A tryptophan on a β-strand lay at the heart of the site on the target, a DUF4825 domain-containing protein from an unclassified Bacillus. The binder was a helical minibinder of 63 residues. All structures and binding effects described here were computed, and experiments might show something different.

Target sequence: MKRNTFLITITLLAAFFAYNYFSIEQTTYGDVVSNLLKDNETVIRVEISKTSYNDNAVTSRKTAIISNEDSINRLLKEPVDMELKTHDRNPAIVYWLTFYTDVEEIKGFDIIMDNELALIGKEQYRISGNNKLAETIENLHIDWETH

Starting binder sequence: PPDFESMSPQDIMIYFLVNKSDRKSDRYPEDAAKAREVISRYYKEYFPDRRDEILDMFDRYAQ

This is the structural model for those sequences.
Amino acid sequence: MKRNTFLITITLLAAFFAYNYFSIEQTTYGDVVSNLLKDNETVIRVEISKTSYNDNAVTSRKTAIISNEDSINRLLKEPVDMELKTHDRNPAIVYWLTFYTDVEEIKGFDIIMDNELALIGKEQYRISGNNKLAETIENLHIDWETH
Amino acid sequence: PPDFESMSPQDIMIYFLVNKSDRKSDRYPEDAAKAREVISRYYKEYFPDRRDEILDMFDRYAQ
Repeated sequence: MKRNTFLITITLLAAFFAYNYFSIEQTTYGDVVSNLLKDNETVIRVEISKTSYNDNAVTSRKTAIISNEDSINRLLKEPVDMELKTHDRNPAIVYWLTFYTDVEEIKGFDIIMDNELALIGKEQYRISGNNKLAETIENLHIDWETH
Repeated sequence: PPDFESMSPQDIMIYFLVNKSDRKSDRYPEDAAKAREVISRYYKEYFPDRRDEILDMFDRYAQ
């Protein structure tokens, strides 16, 4: 057995293991949402709240209901490439979205997020780079109801 | 503690997020359990398929 063959094998195994380890922990918004929406499920309504804080006190909270198909599609599709990495910390409650579908009453999922962290369905993620979902929300010209 | 029965589930969760110092109170386990029951009852009635998910979220935020 040649020492060069042993070193090459160990290096390839280490590279393979490292690649799989890092790849397994990273995903996208599009993949996560498509896994939460079963085949033939259509989102028909999104309820959104936005909460603002100052010194750990709520300073404003506003809510909206979005039923417009074009707006719903923007929420689902514009952030599709937003990179997510699994994470152990909960986001602050800045945006809370509830997605409702047309398949059997009351099937849907939630997204709770701040700028950097998101809880999508049952899994916690860190958002890489800009929060594209937050950008979509702010660009929708939503008719907020202030509380 | 506020009247959880008059609050939305979102407002209840925000209350526990903002008032973390209350966790050292002798009443905190009872208050958290009462809030959890209110959320559970709301989702059981209106959104039963999402009840377990929202309760898991509450537990994460109330820890």

In the starting model, that tryptophan, target Trp96, met Gln10 and Met13 from the binder's first helix and Ile54 from its fourth. Binder Ile14, Leu17 and Tyr61 gathered around target Ile93, while binder Asp11 formed a salt bridge with target Arg61. A script chose the substitutions. Each candidate was built on and compared with the working design, the best so far, and only improvements were carried forward.

## Candidate 1: F47D and L55M

Together, F47D and L55M were predicted to be harmful. Binder Phe47, in a loop, had rested against target Tyr100, whereas Leu55 in the fourth helix had no lasting target contact. The candidate could not be placed reliably on the target. Exchanging an aromatic ring for a small charged group may have cost useful packing, but neither substitution was tested alone.

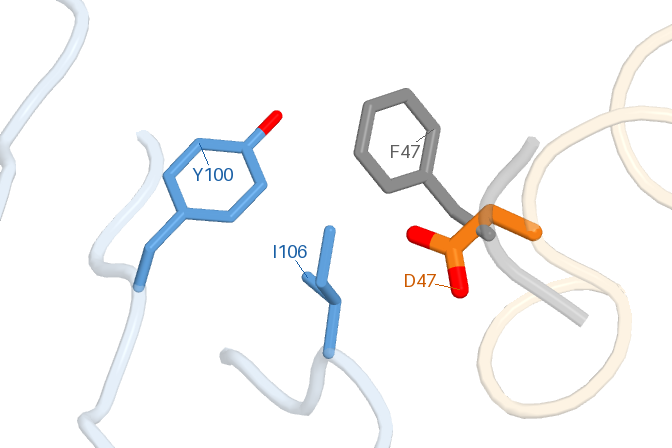
F47D near target Tyr100 and Ile106, with the old side chain in gray, the new one in orange and target residues in blue. Each close-up shows one of several predicted models, with close polar atoms joined by dashes; the text goes by what most predictions agree on, which may be fewer bonds.

## Candidate 2: D22Q

D22Q was predicted to be harmless but brought no gain. It removed a negative charge from the binder's second helix, where neither aspartate nor glutamine consistently touched the target.

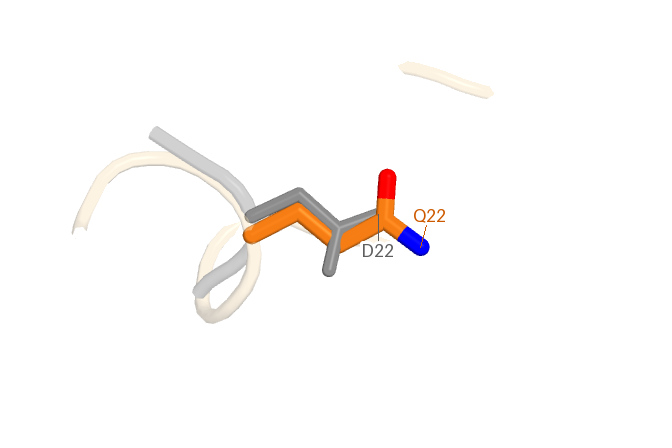
D22Q, with no target residue close enough to draw.

## Candidate 3: Q10R and I14L

The modelled interaction got weaker with Q10R and I14L. Binder Gln10 had hydrogen-bonded to target Ser49 and Arg61 while lying against Trp96, and binder Ile14 had contacted target Thr51 and Ile93. No dependable binding arrangement emerged for the candidate. An arginine may be poorly suited to a position beside the positively charged target Arg61, although the change at position 14 could also have contributed.

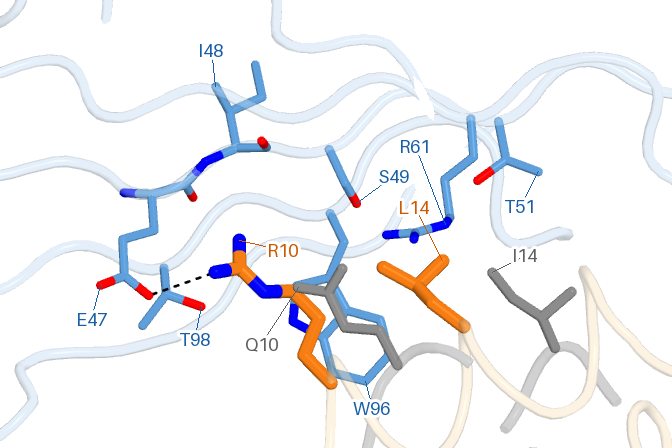
Q10R and I14L among target residues including Ser49, Thr51, Arg61 and Trp96.

## Candidate 4: I14V

I14V was predicted to be tolerated, without improving the design. Valine, one carbon shorter, kept the contact with target Ile93 and lost the one with Thr51, suggesting that the latter contributed little.

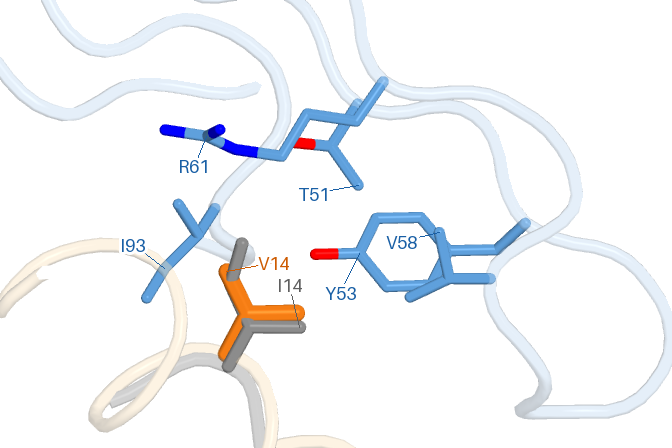
I14V with target Thr51, Tyr53, Val58, Arg61 and Ile93.

## Candidate 5: I54V

With I54V, the modelled interaction stayed about the same. Binder Ile54 had leaned on target Trp96, whereas valine only grazed target Asp110. The lost packing had no clear cost, perhaps because other binder side chains still covered the tryptophan.

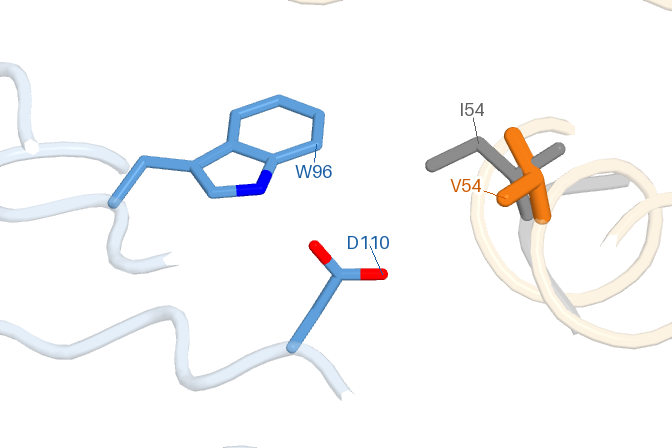
I54V beside target Trp96 and Asp110.

## Candidate 6: Y61H

Y61H was predicted to destabilize the complex. Binder Tyr61, in the fourth helix, had lain against target Asn90 and Ile93 and hydrogen-bonded to the backbone of Pro91. The position of the altered binder was uncertain. Histidine is smaller and lacks the hydroxyl, so it probably could not provide both the packing and the reach of tyrosine.

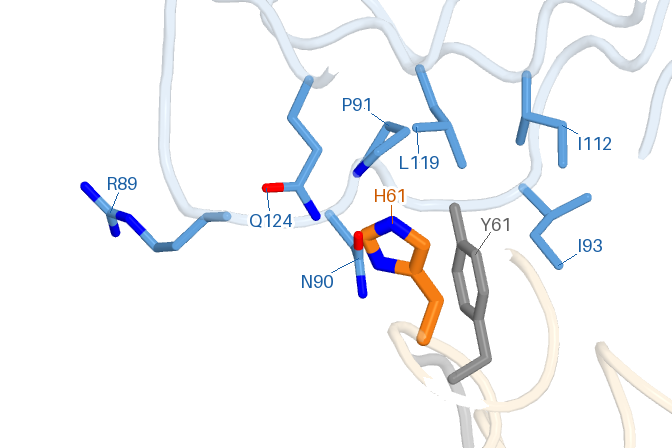
Y61H laid onto the earlier design's pose, near target residues including Asn90, Pro91 and Ile93.

## Candidate 7: L17Q

The modelled interaction became far stronger with L17Q. Binder Leu17, in the first helix, had only rested against target Ile93. Glutamine preserved that contact and added hydrogen bonds to target Tyr53 and the Ile93 backbone, so its amide apparently satisfied polar groups that a hydrocarbon side chain could not.

Elsewhere, binder Ile14 gained contact with target Arg61, while binder Val18 and Asp49 parted from target Asn56 and Lys107, respectively. This candidate became the working design.

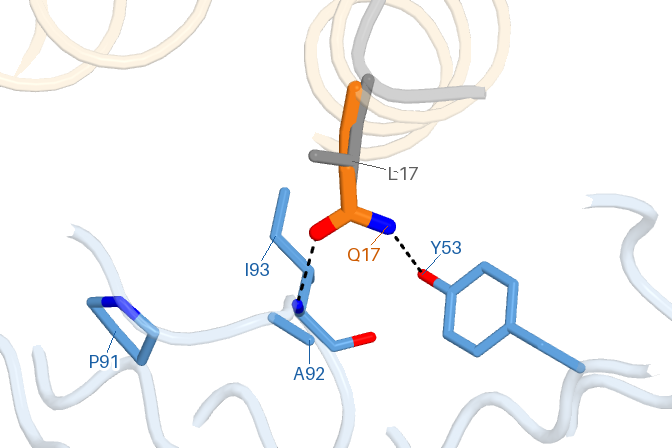
L17Q with target Tyr53, Pro91, Ala92 and Ile93.

## Candidate 8: Q17K

Q17K was predicted to be severely damaging. It removed the amide that had bonded to target Tyr53 and the Ile93 backbone, and the binder no longer had a well-defined placement. Lysine can donate hydrogen bonds but, when charged, cannot accept them, and its charge may have been costly to bury here.

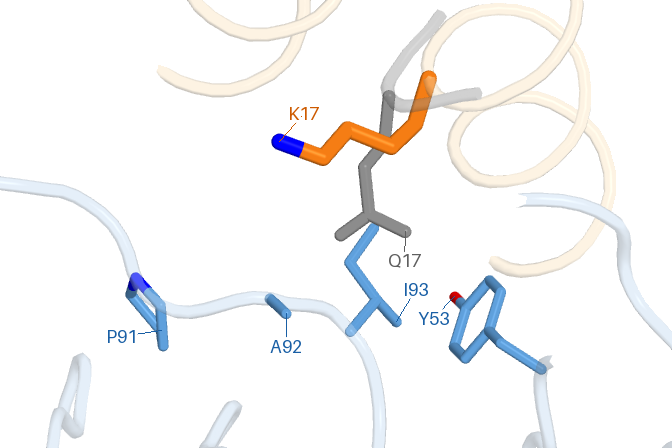
Q17K with target Tyr53, Pro91, Ala92 and Ile93.

## Candidate 9: V18L

V18L left the predicted stability of the complex essentially unchanged. Like valine, leucine at this first-helix position touched target Tyr53. It also reached target Asn56 and hydrogen-bonded to it through the binder backbone, but these additions did not translate into a gain.

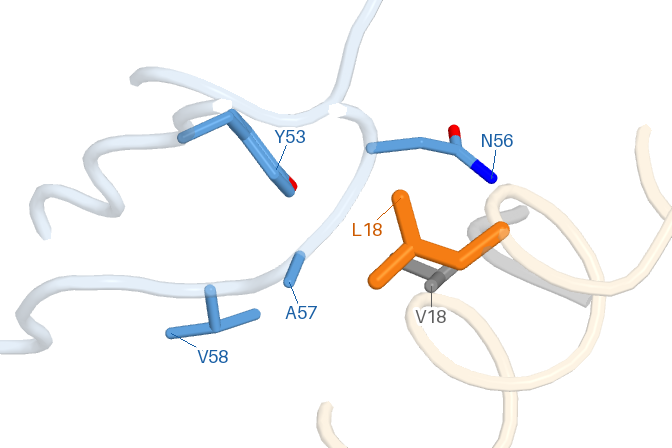
V18L beside target Tyr53, Asn56, Ala57 and Val58.

## Candidate 10: M13A and M57I

The combination of M13A and M57I was predicted to be advantageous. Binder Ala13 still touched target Trp96 despite its much smaller size. In the fourth helix, Met57 had contacted target Leu119, whereas Ile57 met target Trp96, Asp110 and Ile112. Binder Arg50 also gained contacts with target Lys107 and Phe109, and binder Glu53 lost one with target Lys122.

Replacing two flexible methionines with compact side chains may have let the helices fit more closely around the tryptophan, though the benefit could not be assigned to either alone. Both joined L17Q in the working design.

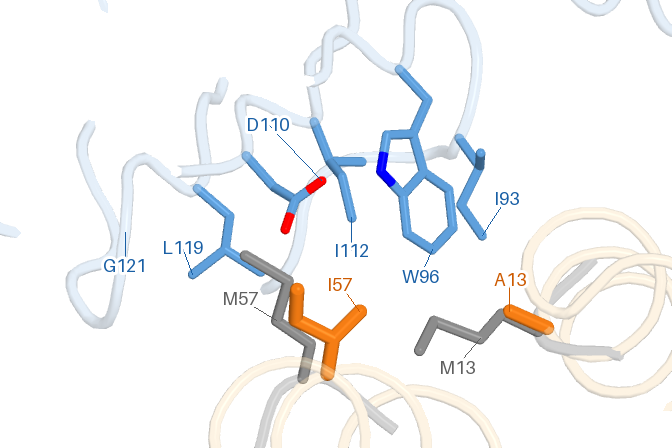
M13A and M57I among target residues including Trp96, Asp110, Ile112 and Leu119.

## Candidate 11: Q10R and I14L

Applied to the new working design, Q10R and I14L were again predicted to be harmful. Binder Arg10 stayed against target Trp96 but gave up the hydrogen bonds to Ser49 and Arg61. It instead formed a salt bridge with target Glu47 and hydrogen bonds to that residue's backbone and to Thr98.

Binder Leu14 retained target Thr51 and Arg61 but traded Ile93 for Tyr53 and Val58. Binder Val18 lost target Tyr53, and binder Tyr61 gained target Ile112. The new contacts seemingly did not compensate for the old, although the share of each substitution remained unknown.

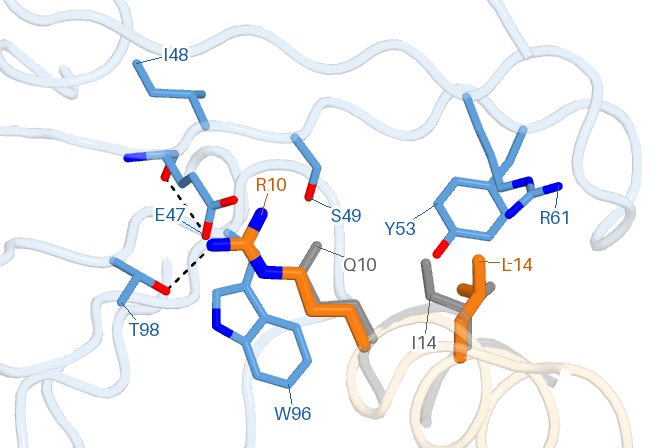
Q10R and I14L among target residues including Glu47, Tyr53, Arg61, Trp96 and Thr98.

## Candidate 12: V18L and K20H

Pairing V18L with K20H was predicted to be harmless, with no advantage. Binder Leu18 kept valine's contacts with target Tyr53 and Asn56, the latter present again in the working design, and added a backbone hydrogen bond to Asn56. Position 20, in the second helix, had no steady partner before or after. Binder Ile57 gained target Leu119, while binder Arg60 lost its packing against target Asn90.

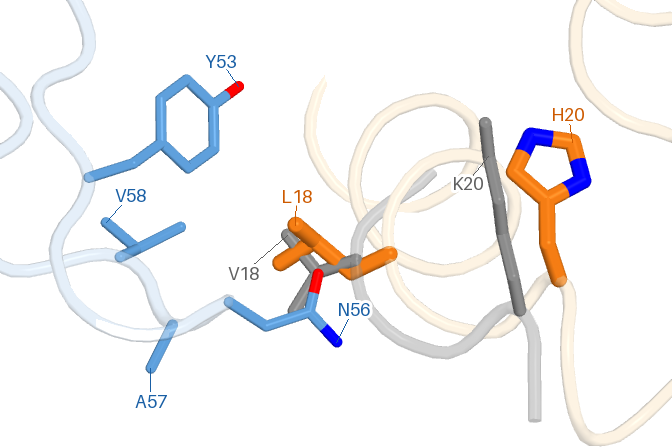
V18L and K20H, shown with target Tyr53, Asn56, Ala57 and Val58.

## Candidate 13: Q17L

The reversion Q17L made the modelled interaction far weaker. Leucine still lay against target Ile93, but the hydrogen bonds to Tyr53 and the Ile93 backbone disappeared. Binder Tyr61 gained target Ile112, and binder Arg50 lost target Phe109. Because local packing survived, the result pointed to the hydrogen bonds as the main contribution of Gln17.

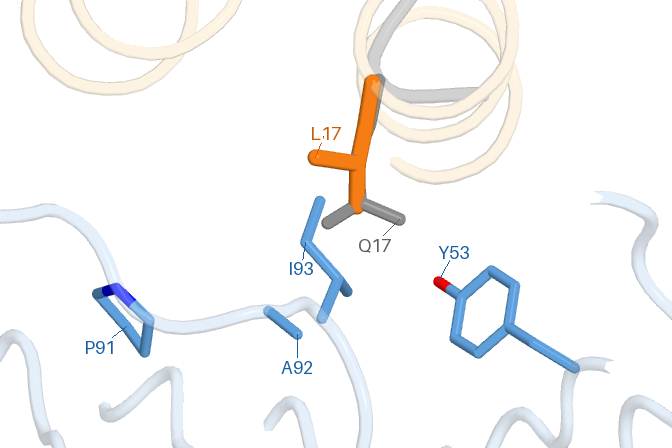
Q17L with target Tyr53, Pro91, Ala92 and Ile93.

## Candidate 14: V18L and D56E

V18L with D56E made little difference to the modelled interaction. Binder Leu18 again added a backbone hydrogen bond to target Asn56. In the fourth helix, Asp56 had lacked a consistent partner, while the longer Glu56 formed a salt bridge with target Lys122. Lost packing of binder Ile57 against target Ile112, and of binder Arg60 against target Asn90, may have offset these additions.

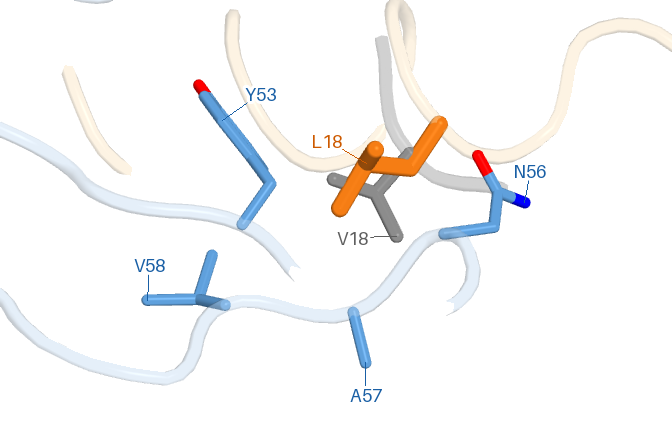
V18L near target Tyr53, Asn56, Ala57 and Val58.

## Candidate 15: D56E

Alone, D56E was predicted to be tolerated but no better. The glutamate reached target Lys122, this time without a salt bridge, and binder Glu53 and Ile57 gained contacts with target Lys122 and Leu119, respectively. Touching a flexible loop lysine probably offered little energy.

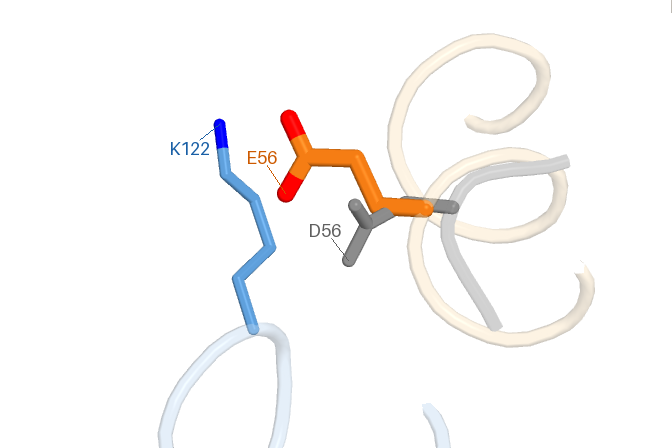
D56E beside target Lys122.

## Candidate 16: V18L

V18L by itself was predicted neither to stabilize nor to destabilize the complex. Leucine extended valine's packing on target Tyr53 and Asn56 to Ala57 and added the backbone hydrogen bond to Asn56, while binder Arg60 stopped packing against target Asn90. The working design kept valine.

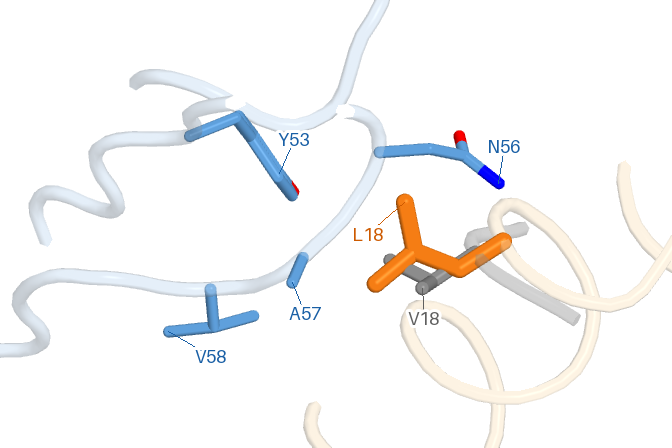
V18L with target Tyr53, Asn56, Ala57 and Val58.

## Candidate 17: Y61E

Y61E was predicted to destabilize the complex greatly. It removed the ring that had lain against target Asn90 and Ile93, along with the hydroxyl suited to bonding with the Pro91 backbone, and no reliable complex emerged. A charged glutamate offers little nonpolar surface and cannot donate a hydrogen bond to a backbone carbonyl, which may explain the size of the loss.

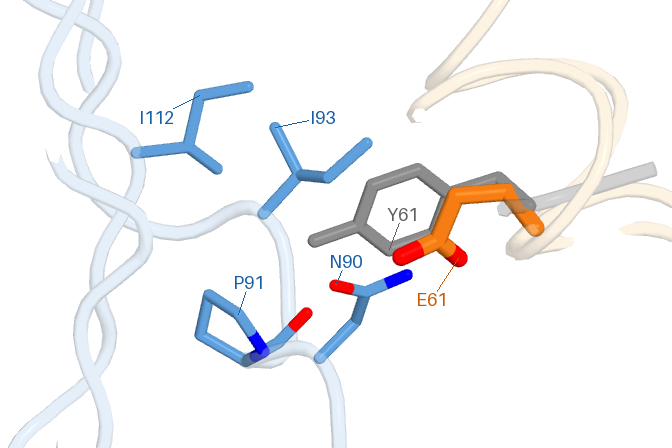
Y61E near target Asn90, Pro91, Ile93 and Ile112.

## Candidate 18: A33E

The modelled interaction held steady with A33E. The added charge sat in the binder's third helix, at a position that engaged the target with neither side chain.

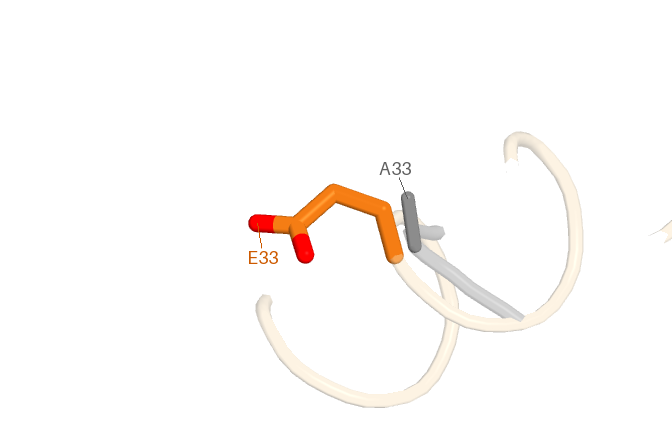
A33E, with no target residue near enough to show.

## Candidate 19: D22Q

D22Q, now made on the updated working design, was once more predicted to be harmless and was not retained. Binder position 22 still had no persistent contact with the target.

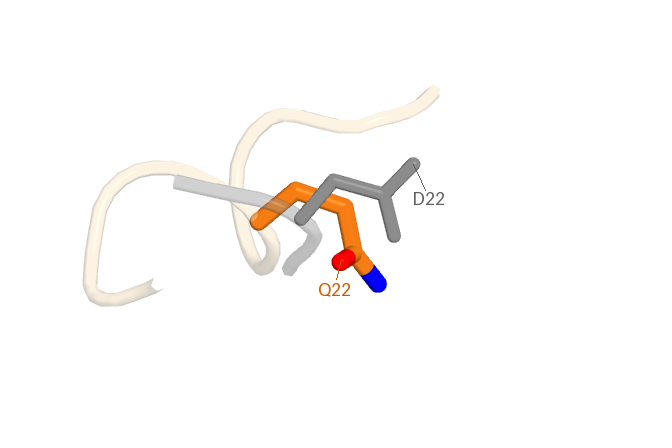
D22Q, with no target residue within drawing range.

## Final design

The best design overall was candidate 10, carrying M13A, L17Q and M57I. Its modelled interaction was far stronger than that of the starting binder, and its interface was predicted with confidence.

Final binder sequence: PPDFESMSPQDIAIYFQVNKSDRKSDRYPEDAAKAREVISRYYKEYFPDRRDEILDIFDRYAQ

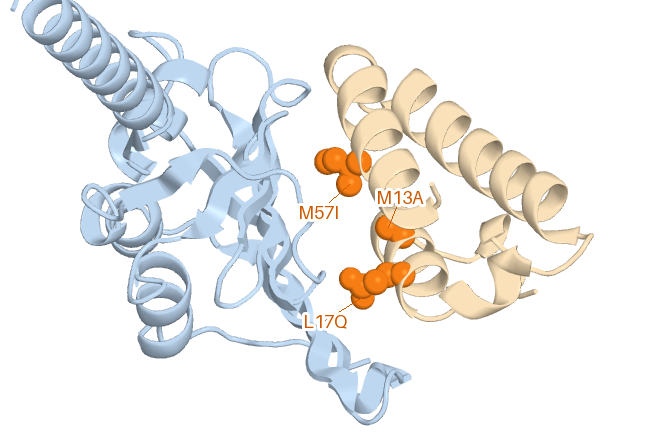
The whole final complex, with the target in pale blue, the binder in pale orange and the side chains changed by M13A, L17Q and M57I as orange spheres.

## What the predictions favored

The predictions favored side chains that combined packing around target Ile93 with hydrogen bonds to the nearby backbone. At binder position 17 this meant glutamine, which also bonded to target Tyr53 and far outperformed leucine and lysine. At position 61 it meant tyrosine, with histidine predicted to be harmful and glutamate severely so.

Around target Trp96, compact nonpolar Ala13 and Ile57 in the binder were favored as a pair over two methionines. Binder Gln10, bonded to target Ser49 and Arg61, and a β-branched residue at position 14 were best retained, since their joint replacement by arginine and leucine weakened the modelled interaction in both backgrounds. Salt bridges from binder Asp11 to target Arg61 and from binder Arg50 to target Asp110 appeared in the final model but were not tested.

Conservative changes at binder positions 18, 54 and 56 were tolerated, as were substitutions away from the interface at 20, 22 and 33, but extra contacts at 18 and 56 brought no predicted gain. The changes to avoid were chiefly those that removed the amide of Gln17 or the phenol ring of Tyr61 and, with less certainty, those that replaced the ring of Phe47 with a charge.